Engineer: The binder covers a strand edge and the neighboring helices and loops of a sulfotransferase domain-containing protein from Neobacillus sp. WH10.

The target is: MPEVPERVFNAMPDVKLIVLLRSPVDRAYSHYHHLKRRGVEKLTFEEAINQEGDGIFRKYNNRTYLARGKYVEQLKRWMNFFPKEQILIINSENYYHDPIKGLNQVCQFLDISEWNYKYTKNGSYRYPKMEKHMRERLIQYFKPYNEELEDYLGVKFNWDR

The starting minibinder is: MPRRMRVVVYNLSTDEEINSRTLEPESDNEAAQWLIALLKELLDSGHEVFVVVRDELSRLRRR

How do they meet?

Analyst: The binder's third strand pairs with target Lys16 to Leu20, while its first helix lies against Tyr95, Leu103 and Leu110. All structures and outcomes here are predicted, not measured.

Engineer: Each step modifies the incumbent, the best design so far. What about Ile36 to Ser, in the binder's first helix?

Analyst: The calculation favors it, so Ser36 carries forward. Isoleucine touches target Leu103, Trp115, Tyr117 and Tyr119; serine keeps only Leu103 and Tyr117. Perhaps less bulk lets the helix settle more comfortably.

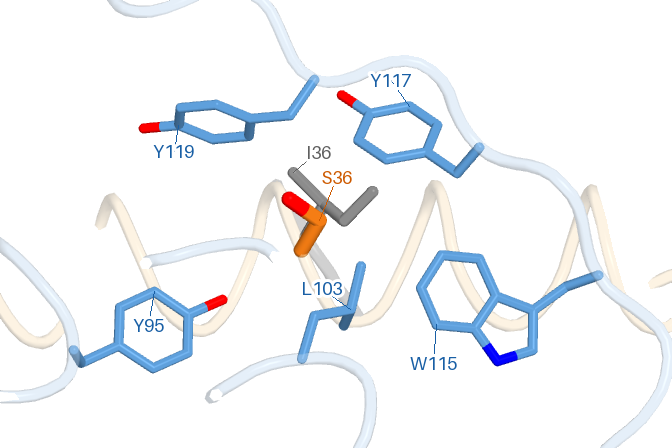
Ile36 to Ser near target Leu103, Trp115 and Tyr117, with the old side chain gray, the new orange and target residues blue. Each close-up shows one of several predicted models, with close polar atoms joined by dashes; the discussion ignores those that don't recur across predictions.

Engineer: Asp15 to Glu, Ala32 to Trp and Asp44 to Leu?

Analyst: The set is disfavored. Glu15 keeps the salt bridge to target Arg77, and Trp32 reaches further, to Leu103, Cys107 and Tyr117. However, Leu44 loses the hydrogen bonds to target Tyr96, one possible cost.

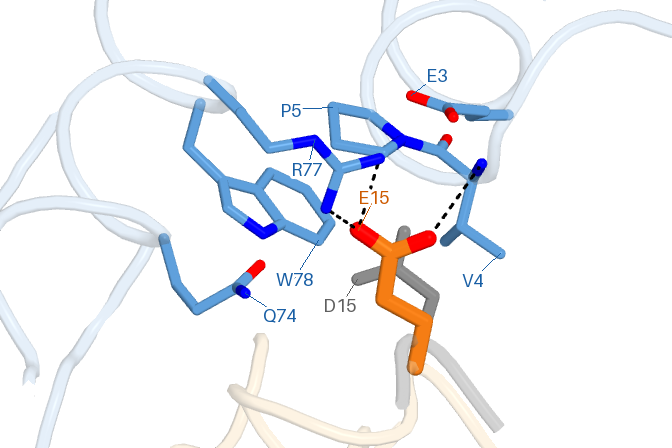
Asp15 to Glu near target Val4, Pro5 and Arg77.

Engineer: Arg3 to Ile, Val49 to Tyr and Val52 to Phe, all in strands?

Analyst: These are disfavored too. Ile3 loses the hydrogen bond to target Leu110's backbone, and Tyr49 adds no partner. Phe52 gains target Val8 and Trp78 while binder Tyr10 loses both, suggesting the rings compete for space.

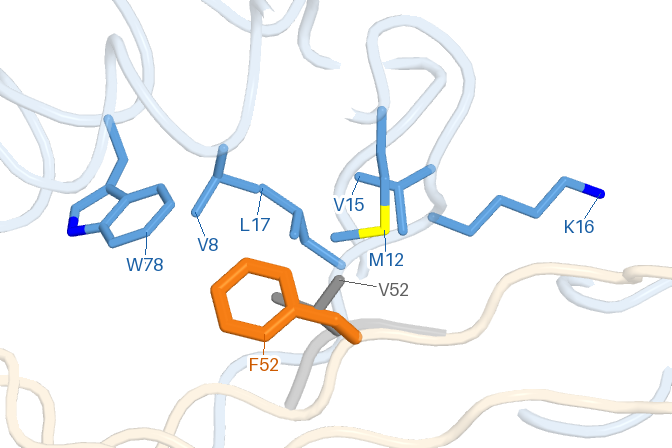
Val52 to Phe near target Val8, Val15, Leu17 and Trp78.

Engineer: Asn11 to Leu, Leu12 to Asn and Glu48 to Arg?

Analyst: The calculation strongly disfavors them. Leu11 finds no stable partner, Asn12 trades packing on target Gln74 and a backbone bond to Arg77 for one to Gln74, and Arg48 loses the salt bridge to target Arg27. The blame cannot be apportioned.

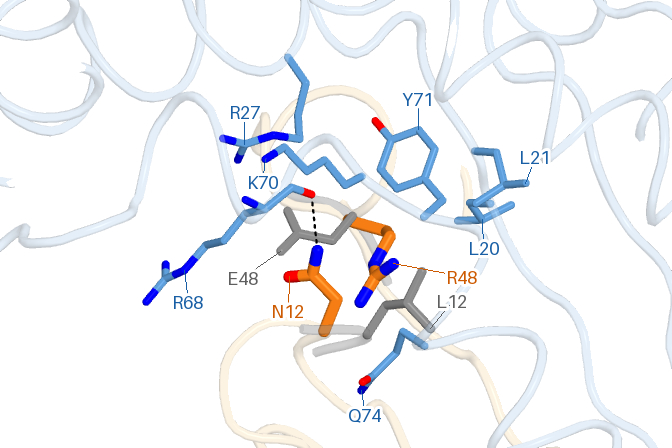
Glu48 to Arg and Leu12 to Asn near target Arg27, Tyr71 and Gln74.

Engineer: Leu39 to Trp, Val49 to Leu and Phe50 to Gln?

Analyst: This combination is disfavored. Trp39 exchanges target Tyr95 for Ile90 and Leu103. Leu49 keeps its backbone pairing with target Leu20 but loses the packing. Gln50 loses target Leu17 and Val19, a greasy patch that probably suits an amide poorly.

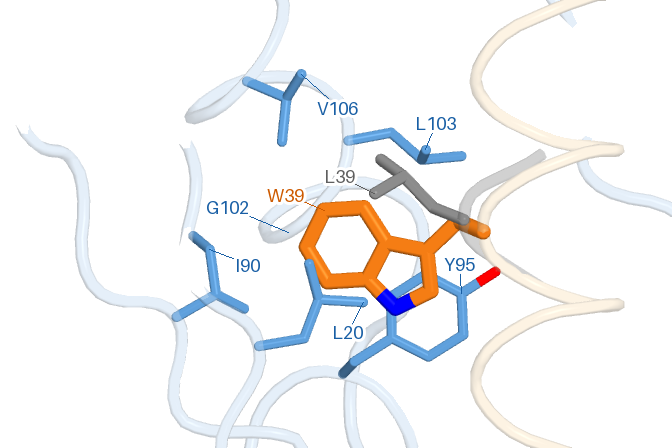
Leu39 to Trp near target Leu20, Tyr95, Leu103 and Val106.

Engineer: Leu43 to Met alone?

Analyst: The calculation is indifferent, so leucine stays. Similarly hydrophobic, methionine retains target Leu20, Tyr95 and Tyr96, losing only Ser92.

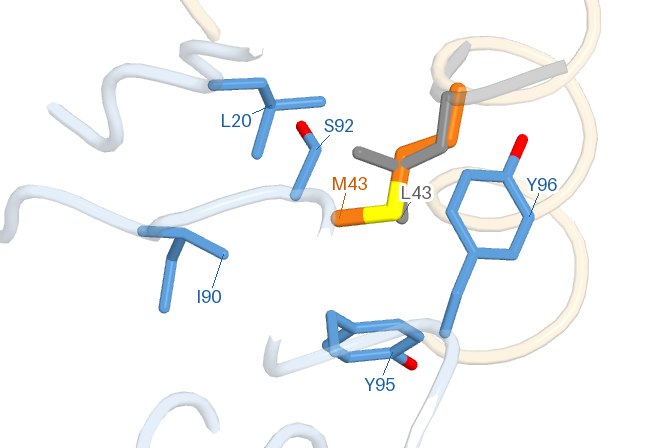
Leu43 to Met near target Leu20, Ser92, Tyr95 and Tyr96.

Engineer: Tyr10 to Val, Leu12 to Val and Glu48 to Gln?

Analyst: Together they are disfavored. Tyr10 rests against target Val4, Val8 and Trp78, whereas the shorter valine only grazes Trp78. Val12 keeps target Gln74 but loses the backbone bond to Arg77. Neutral Gln48 swaps the salt bridge for hydrogen bonds to the target backbone at Leu21 and Arg22.

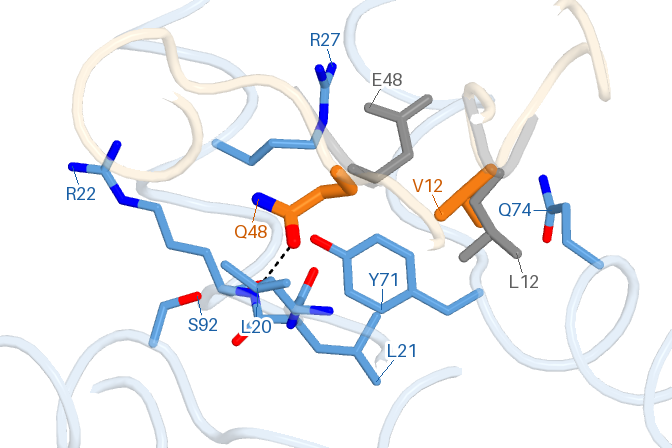
Glu48 to Gln and Leu12 to Val near target Arg22, Arg27 and Gln74.

Engineer: His47 to Glu, in a loop?

Analyst: It is neither favored nor disfavored, and is not kept. Neither side chain holds a lasting contact with the target.

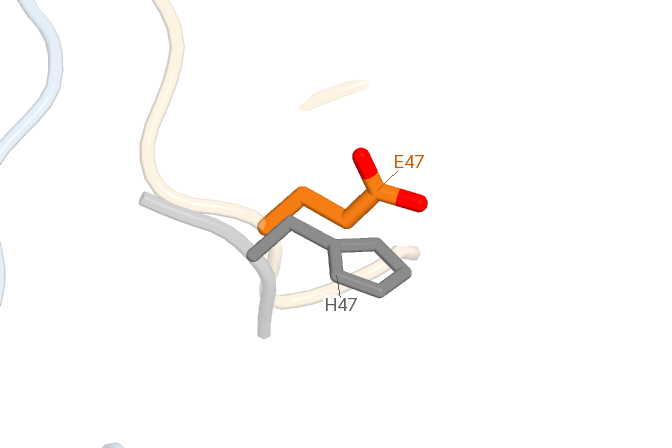
His47 to Glu, with no target residue near enough to draw.

Engineer: Arg59 to Glu, in the second helix?

Analyst: The prediction hardly moves, and arginine remains. Neither residue engages the target consistently, which may explain why reversing the charge is tolerated.

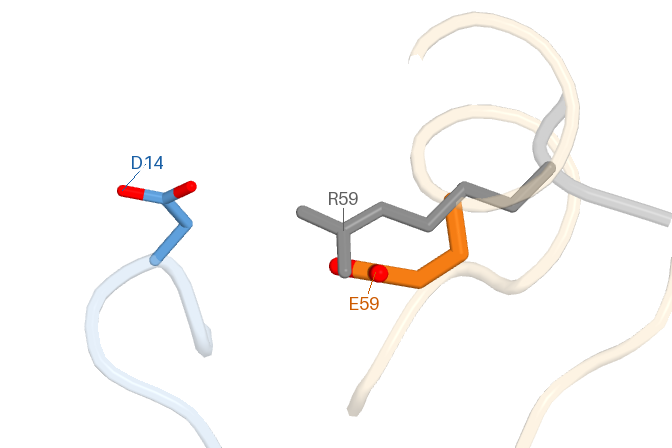
Arg59 to Glu near target Asp14.

Engineer: Lys40 to His?

Analyst: The calculation has no preference, so the incumbent stands. Both lie against target Asn122, and histidine's added hydrogen bond there brings no evident benefit.

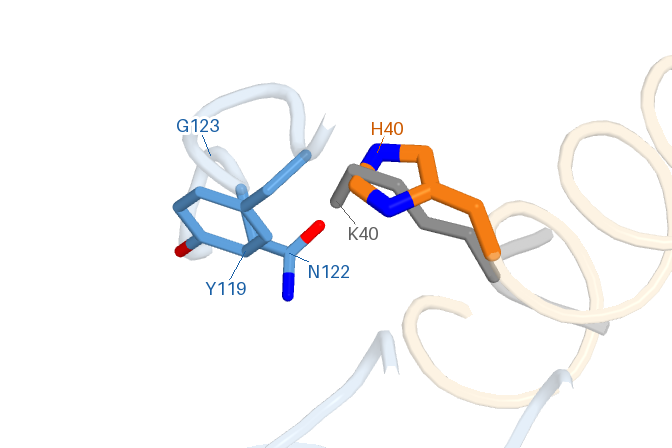
Lys40 to His near target Tyr119 and Asn122.

Engineer: Leu43 to Ala?

Analyst: It is a tie, and leucine stays. Alanine gives up target Leu20, Ser92 and Tyr96, keeping only Tyr95, so this well-connected side chain appears dispensable.

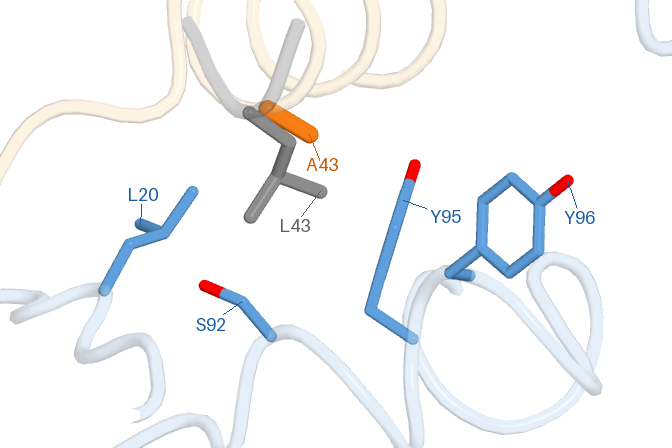
Leu43 to Ala near target Leu20, Ser92, Tyr95 and Tyr96.

Engineer: Ser13 to Gly, Asp15 to Thr and Val53 to Gly?

Analyst: The calculation disfavors this step. Gly13 leaves target Arg68, and uncharged Thr15 loses the Arg77 salt bridge. Gly53 loses both strand pairing with target Lys16 and packing on Leu110; glycine's flexibility may loosen the strand.

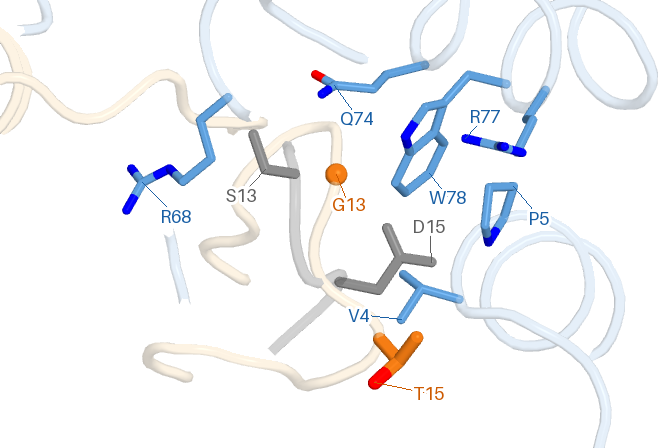
Asp15 to Thr and Ser13 to Gly near target Val4, Arg68 and Arg77.

Engineer: Met5 to Arg, Thr14 to Glu and Asp28 to Ile?

Analyst: They are heavily disfavored. Arg5 trades packing on target Ile112 for a hydrogen bond to Leu110, and Glu14 gains a salt bridge to Arg68. Ile28 has no polar side chain to replace aspartate's bonds to the target backbone at Ser113 and Glu114, a plausible contributor.

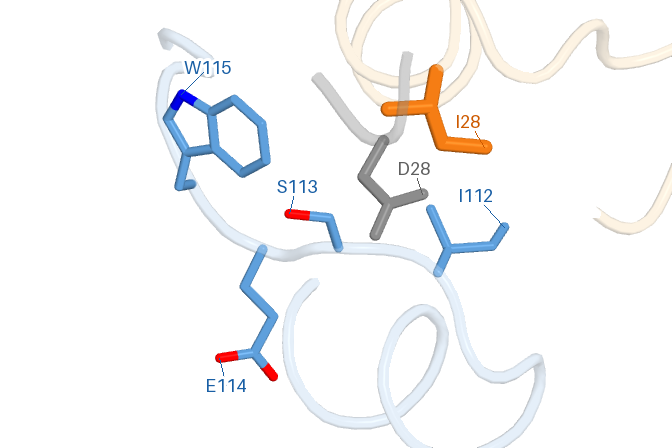
Asp28 to Ile near target Ile112, Ser113 and Glu114.

Engineer: Ser36 to Gly, His47 to Glu and Val51 to Ile?

Analyst: Favored by the calculation, all three enter the incumbent. Ile51 keeps its backbone pairing with target Ile18 and, being longer, adds hydrophobic packing there. Gly36 now only brushes target Leu103 and Tyr117, as Glu47 does Leu20. Since Glu47 was neutral alone, the other two are likelier contributors.

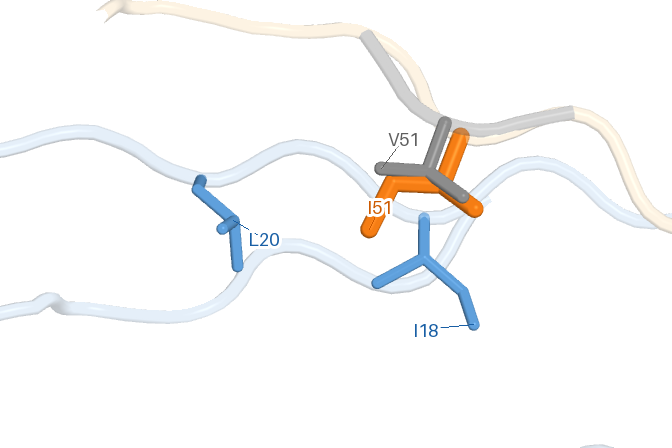
Val51 to Ile near target Ile18 and Leu20.

Engineer: Leu43 to Met, on this incumbent?

Analyst: Again the calculation is indifferent, and leucine stays. Methionine reproduces its contacts with target Leu20, Ser92, Tyr95 and Tyr96.

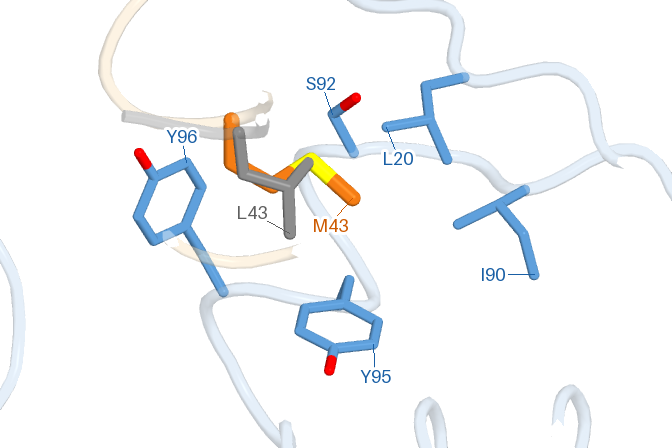
Leu43 to Met beside target Leu20, Ser92, Tyr95 and Tyr96.

Engineer: Thr14 to Ile, Asp28 to Glu and Glu48 to Asp?

Analyst: This step is strongly disfavored. Ile14 still only skims target Arg68, and Glu28 still bonds to Ser113. The shorter Asp48 leaves target Arg27 and Tyr71 for a salt bridge with Arg68. Binder Tyr10 and Ile51 also lose packing on target Trp78 and Ile18, so the fit may shift more widely.

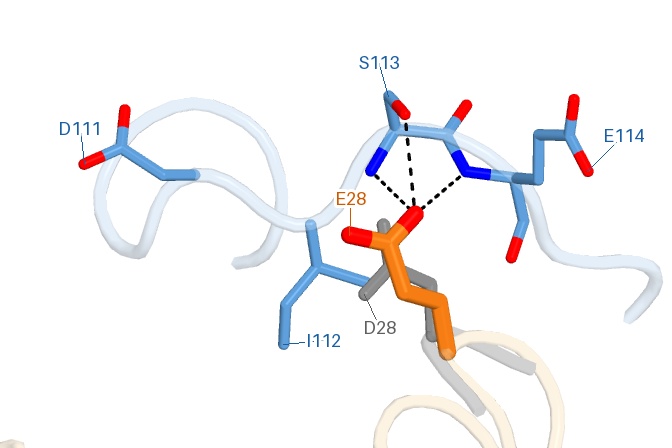
Asp28 to Glu near target Ile112, Ser113 and Glu114.

Engineer: Lys40 to His, Leu43 to Asn and Glu48 to Arg?

Analyst: The result is level, leaving the incumbent unchanged. His40 moves from target Asn122 to Tyr119, and Asn43 hydrogen-bonds to Ser92. Arg48 loses the Arg27 salt bridge but bonds to target Leu20's backbone, so that bridge seems replaceable, at least in this company.

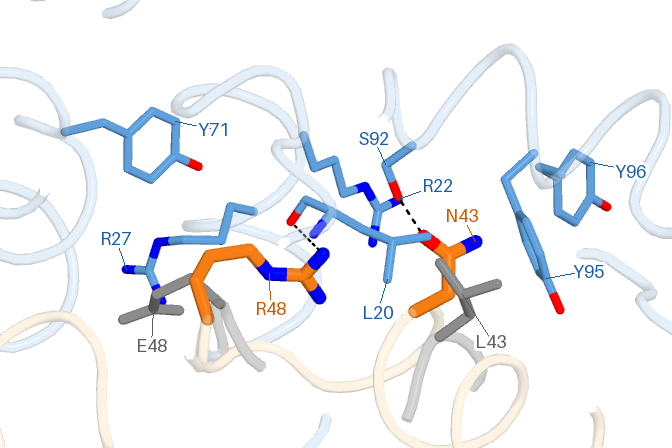
Glu48 to Arg and Leu43 to Asn near target Leu20, Arg27 and Ser92.

Engineer: Pro25 to Leu, Asn29 to Glu and Phe50 to Val?

Analyst: The calculation favors the set, and it is kept. Position 25 has no stable target partner either way. Glu29 trades bonds to the target backbone at Glu114 and Asn116 for one to Trp115. Val50, well suited to a strand, loses target Leu75 but keeps Leu17, Val19 and Trp78. The contacts do not clearly explain the gain.

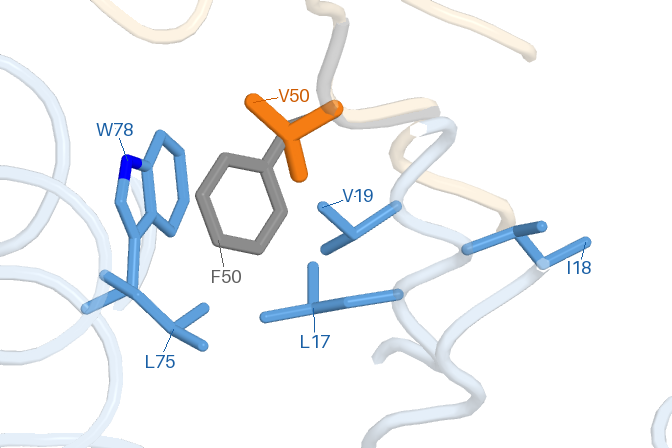
Phe50 to Val near target Leu17, Val19, Leu75 and Trp78.

Engineer: Which design is best overall?

Analyst: This incumbent, strongly favored over the start and with a confidently predicted interface, carries Leu25, Glu29, Gly36, Glu47, Val50 and Ile51.

Its sequence is: MPRRMRVVVYNLSTDEEINSRTLELESDEEAAQWLGALLKELLDSGEEVVIVVRDELSRLRRR

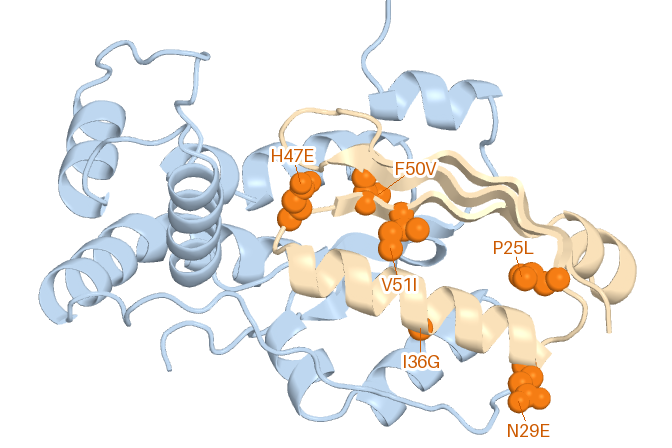
The final complex, with the target pale blue, the binder pale orange and side chains differing from the start as orange spheres.

Engineer: What does this target want from a binder?

Analyst: The predictions favor valine and isoleucine along binder positions 49 to 53, paired with target Lys16 to Leu20. They favor a small residue at binder position 36, the only gain isolated to one replacement.

Evidence from combined replacements is less certain. It favors keeping binder Tyr10 against target Trp78, Leu12 against Gln74, and Leu39 against Tyr95 and Val106. The best design also retains acids at binder positions 15, 28 and 44, facing target Arg77, Ser113 and Tyr96. Glu48 suits target Arg27, though arginine can be tolerated there, and binder positions 40, 43, 47 and 59 are permissive.

The disfavored sets suggest avoiding glycine, glutamine or added aromatic bulk in the pairing strand, and tryptophan at binder positions 32 and 39. Changing binder Thr14 and Asp28 together also deserves caution, since both sets that do so are strongly disfavored, even the one that keeps an acid at 28.